Redesigning a minibinder for a bacterial helix-turn-helix regulator

The surface covered by this 81-residue minibinder was a largely hydrophobic patch of helices and loops, dotted with histidines and charged residues, on a bacterial helix-turn-helix transcriptional regulator. The binder met it mainly through its first and third helices. All structures and binding effects described here came from computed models of the complex, not from measurements.

Target sequence: MAIFQKLASGPIAVNELARQLPVSRPAVSQHLRVLKDAGLVTDMKEGTRRLYQLDPEGVARLRAHFDQMWTKALTAFKDAAEKPTTGEKHGQPSRTRTKRL

Starting binder: SDEVRRLARILRSLVALMDPGDHPRVIALLERALDRVRTERQLPLIFPALEYYENGDPDTAEAILRAVLAEIEAEEAAENQ

Predicted complex (target, then binder):
Amino acid sequence: MAIFQKLASGPIAVNELARQLPVSRPAVSQHLRVLKDAGLVTDMKEGTRRLYQLDPEGVARLRAHFDQMWTKALTAFKDAAEKPTTGEKHGQPSRTRTKRL
Amino acid sequence: SDEVRRLARILRSLVALMDPGDHPRVIALLERALDRVRTERQLPLIFPALEYYENGDPDTAEAILRAVLAEIEAEEAAENQ
């Protein structure tokens, strides 16, 4: 399923995530810490449990950052692909790049 | 760079919290690719696979990830030369 949808459905506790995933409870907690520190999730206490949920603004910033990286990658490919691909009049044997030096 | 490593770690944590559902192989490939990404050029190569996976096309996502891993491996081999 979608990378964000399980957290986006509402607050969820570490134990509940660990039951659904092939990772240990300490690993789930550590991953949630990484996401919280990155501004992607927020946490709240509910009784004796700590619940986590997505921060929509943090997700939007991350998505925008990835879109920018993707656009840069496409621009680099586009510039390379616009190199002339025809212009050789006639096929000499390839000029072996290893002849030099 | 520090920024690429940070973003890859964030994505790695997001993927670790995904329900693998019927496609644990795609999730494993995502994890492998994110663990090996080193450059600003490499990280965006994963994004199309995520899109296809989220849109219900895990076979295309898998094919993309295998190609991405092959590209990363080729670049690693060139670095060690």

Each step changed the best binder so far, called the parent.

Step 1, L43→F in helix 3, was predicted to bind far worse. The leucine had rested against target M69, and the larger ring reached F66 too. Elsewhere, binder I10 gained target L62, but binder L14 and M18 both lost target I3, suggesting that the extra bulk disturbed the fit further along the interface.

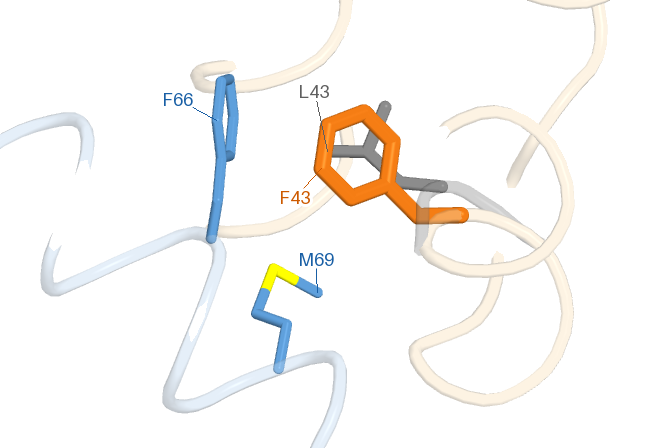
L43→F beside target F66 and M69, with the old side chain gray, the new one orange and target residues blue. These views use one predicted model apiece and draw its polar contacts as dashes; only those that persist from model to model count as bonds in the text.

In step 2, S13→T in helix 1 sharply decreased predicted affinity. Serine had hydrogen-bonded to target H31 while nestling against V34 and L35. Threonine keeps the hydroxyl but adds a methyl group, for which there may have been no room. The variant could not be placed reliably on the target.

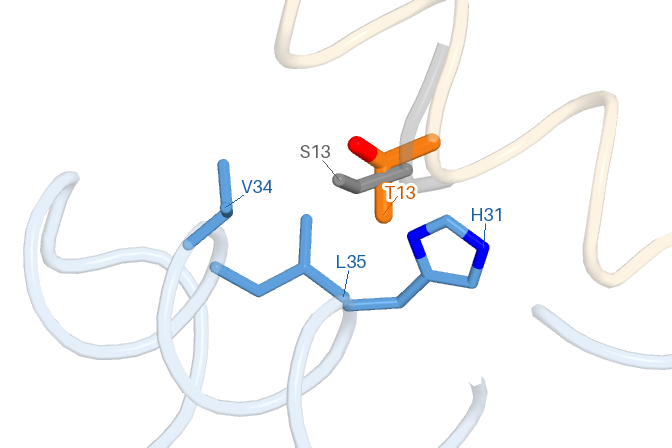
S13→T with target H31, V34 and L35.

Step 3 tried L17→M in the same helix, and the modelled interaction got much weaker. Leucine had sat among target L21, V28, H31 and L32. Methionine gave no dependable binding arrangement, perhaps because its longer, flexible chain filled this hollow less snugly.

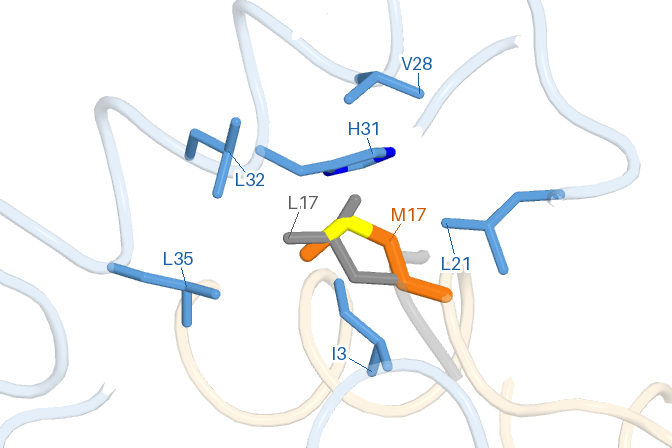
L17→M among target I3, L21, V28, H31, L32 and L35.

Step 4, L50→V in helix 3, was expected to reduce affinity. Neither side chain touched the target consistently, so the contacts did not explain the loss.

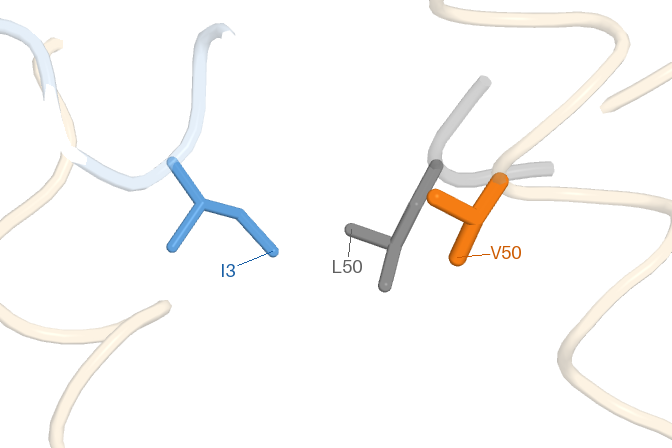
L50→V near target I3.

With A16→R in helix 1, step 5 was predicted to diminish binding. Arginine lay against target H31 just as alanine had, finding no new partner for its charge. Binder E40 picked up target M69, while binder L14 lost target I3. The starting design remained the parent.

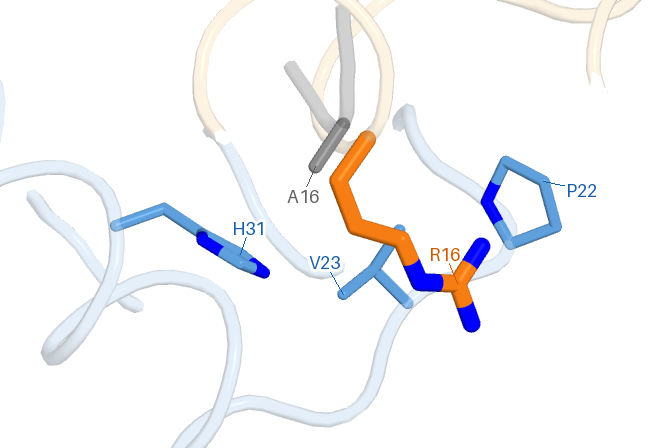
A16→R beside target P22, V23 and H31.

Step 6 made P44→V in helix 3, and predicted affinity increased. Proline had touched target M69, W70 and A73, and valine kept the first two. Other contacts rearranged: binder L14 reached target L40, binder E40 reached M69, and binder M18 moved from I3 to F4, while binder E3 and F47 let go of H65 and W70, respectively. Removing proline's backbone constraint may have let the helix settle differently. This variant became the parent.

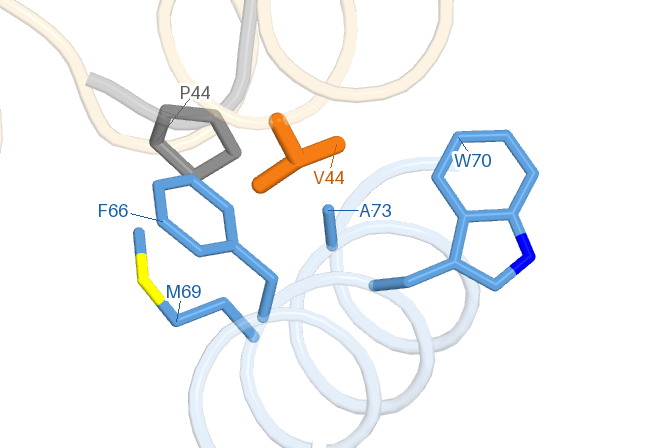
P44→V with target F66, M69, W70 and A73.

One turn along, P48→R in step 7 was predicted to boost binding. In the parent, this proline had no lasting target contact, whereas arginine lay against target W70. Its long chain and flat, charged tip suit an aromatic ring, which may have outweighed binder M18 losing target F4 and binder L43 losing M69. The change was kept.

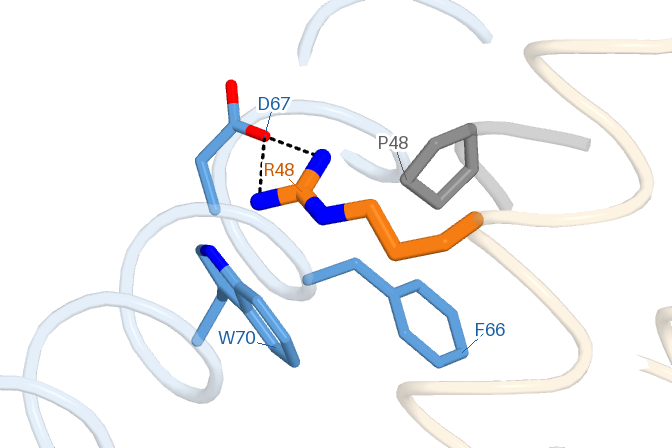
P48→R with target F66, D67 and W70.

Step 8 combined L7→H + S13→D + E40→Y + E51→N and was predicted to bind far worse. In the parent, L7 had covered target H65, F66 and M69, and S13 had bonded to H31. On helix 3, E40 had touched target M69, and E51 had sat near the similarly charged D67. No reliable complex emerged. Putting polar histidine and charged aspartate against hydrophobic surface was a plausible cause, though no change was isolated.

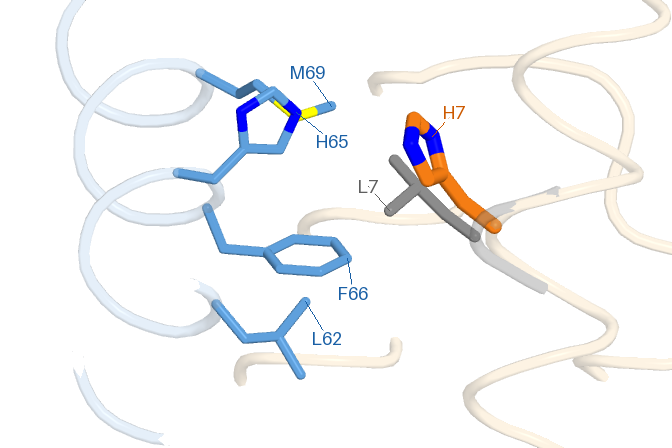
L7→H, laid onto the parent's pose, with target L62, H65, F66 and M69.

The modelled interaction got weaker with step 9's F47→V in helix 3. Both residues touched target F66, but the small valine probably covered that ring less fully than an aromatic side chain could.

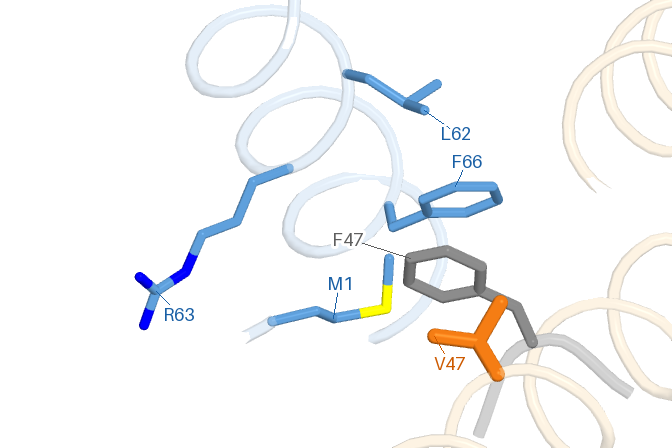
F47→V with target M1, L62, R63 and F66.

Step 10, V44→A, left predicted affinity about the same. Alanine still met target M69 and W70, and binder D19 gained contact with target K6. The earlier benefit at position 44 thus seemed to owe more to losing proline than to valine's shape. The parent kept valine.

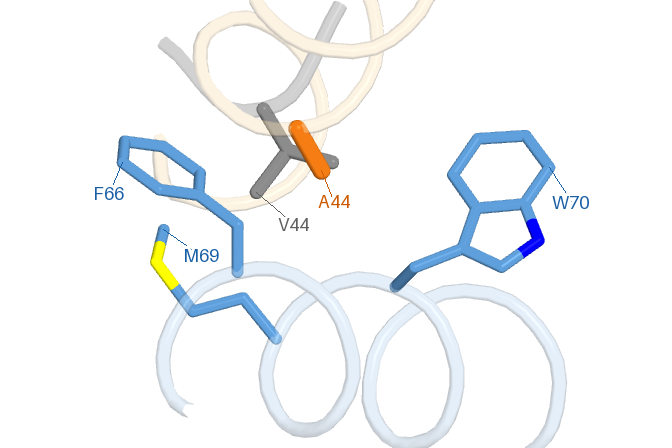
V44→A beside target F66, M69 and W70.

In step 11, L17→I + D19→E + F47→K + E79→F was expected to reduce affinity greatly. The binder shifted on the target. Its L17 had touched the target's L17, L21, V28, H31 and L32, but isoleucine retained only L21. Loop position 19 merely grazed the target before and after, lysine at 47 still met target F66, and position 79 in helix 4 had no regular partner in either form. Poorer filling of the hollow may have mattered, but the changes could not be separated.

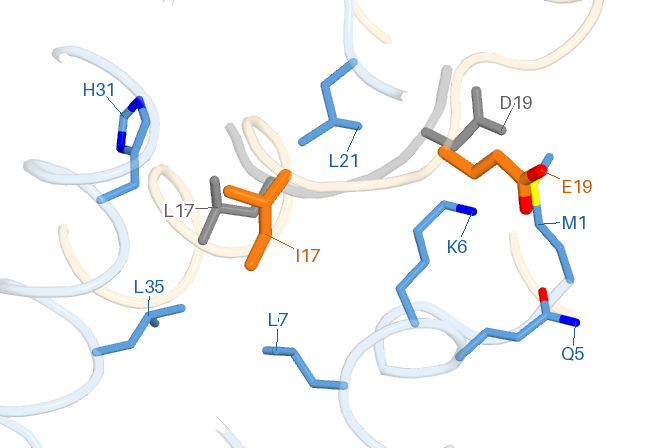
L17→I + D19→E with target M1, Q5, K6, L7, L21, H31 and L35.

Step 12, G21→R in the loop after helix 1, was predicted to bind about as well as the parent. Glycine had made no persistent contact, and arginine only brushed target Q20. It was not carried forward.

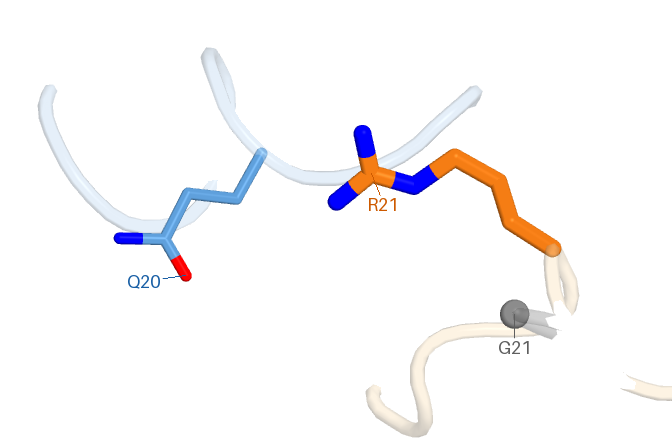
G21→R near target Q20, with the parent laid onto the new pose.

Step 13 combined L14→I + A16→G + F47→Y + E51→R and was expected to enhance affinity. In helix 1, isoleucine kept target F4 and exchanged L35 for I3 and L40, while nearby binder I10 gained target L62. Glycine only skimmed target V23 and H31, where alanine had leaned on H31. Tyrosine preserved the aromatic contact with target F66. Position 51 traded one like-charge neighbor, target D67, for another, R63, so it offered no obvious electrostatic gain. Better hydrophobic fit along helix 1 was a possible reason, though no single change could be credited. All four entered the parent.

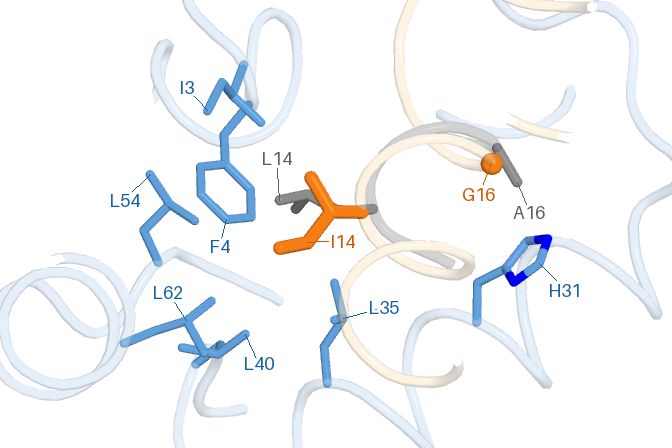
L14→I + A16→G with target I3, F4, H31, L35, L40, L54 and L62.

For step 14, I14→Y + L17→I + R48→T + Y53→F, predicted affinity decreased steeply. The bulky tyrosine at 14 held target F4 but lost I3 and L40. Isoleucine at 17 swapped target V28 and L32 for target L17 and L35, the short threonine lost W70, and binder I10 lost L62. Position 53 in helix 3 had no stable contact either way. Several of these losses could have contributed.

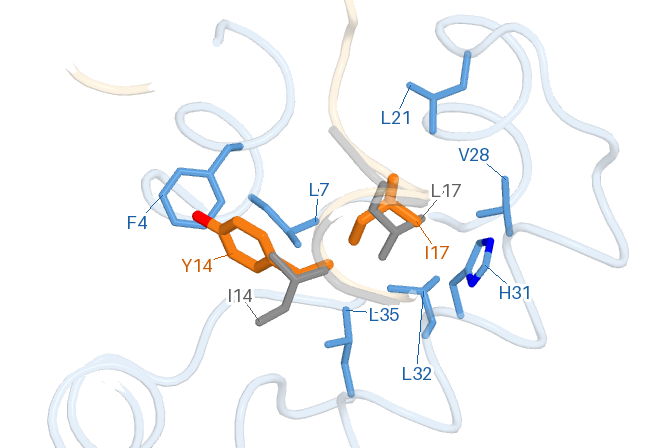
I14→Y + L17→I with target F4, L7, L21, V28, H31, L32 and L35.

R48→H, in step 15, left the modelled interaction essentially unchanged. Histidine rested on target W70 as arginine had, suggesting that either flat group could partner the tryptophan. Arginine stayed.

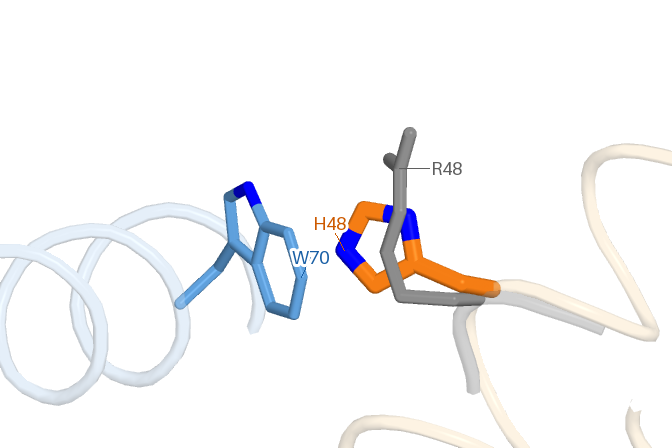
R48→H beside target W70.

Step 16, I10→L + L11→A + E40→K + Y47→F, was predicted to diminish binding severely. In the parent, I10 had touched target A38 and L62, L11 and Y47 had both met F66, and E40 had lain against M69 while forming a salt bridge with K72. The variant's position on the target was uncertain. Trimming L11 probably removed hydrophobic cover, and lysine at 40 might have repelled target K72, but neither change was tested alone.

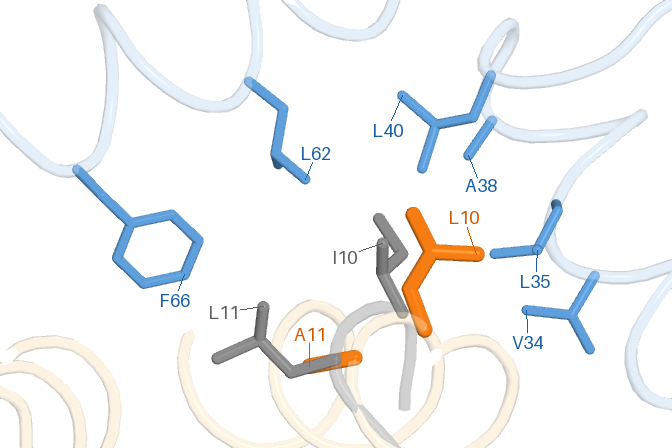
I10→L + L11→A, laid onto the parent's pose, with target V34, L35, A38, L40, L62 and F66.

The best design overall came from step 13 and carried L14→I + A16→G + P44→V + F47→Y + P48→R + E51→R. It was predicted to bind far better than the starting binder, with a confidently modelled interface.

Final binder: SDEVRRLARILRSIVGLMDPGDHPRVIALLERALDRVRTERQLVLIYRALRYYENGDPDTAEAILRAVLAEIEAEEAAENQ

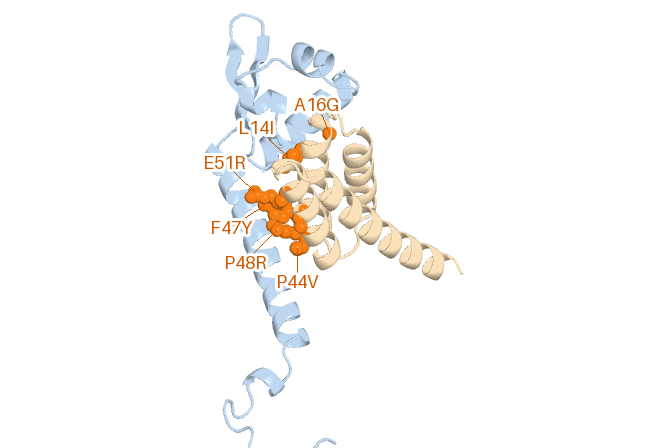
The whole final complex, with the target pale blue, the binder pale orange and side chains that differ from the start as orange spheres.

For this target, the predictions favored an aliphatic face on binder helix 1: L7 and L11 against target F66, I10 against A38 and L62, I14 against I3, F4 and L40, and leucine at 17 in the hollow lined by L21, V28, H31 and L32. Amid these, a small serine at 13 supplied the hydrogen bond to target H31.

On binder helix 3, they favored a small residue other than proline at 44 beside target M69 and W70, an aromatic ring at 47 against F66, and arginine or histidine at 48 against W70. Binder D19, E40 and E54 added salt bridges to target K6, K72 and R63, respectively. The predictions argued against replacing binder S13 or L17 even with similar residues, placing phenylalanine at 43 or arginine at 16, and shrinking 47 or 50 to valine.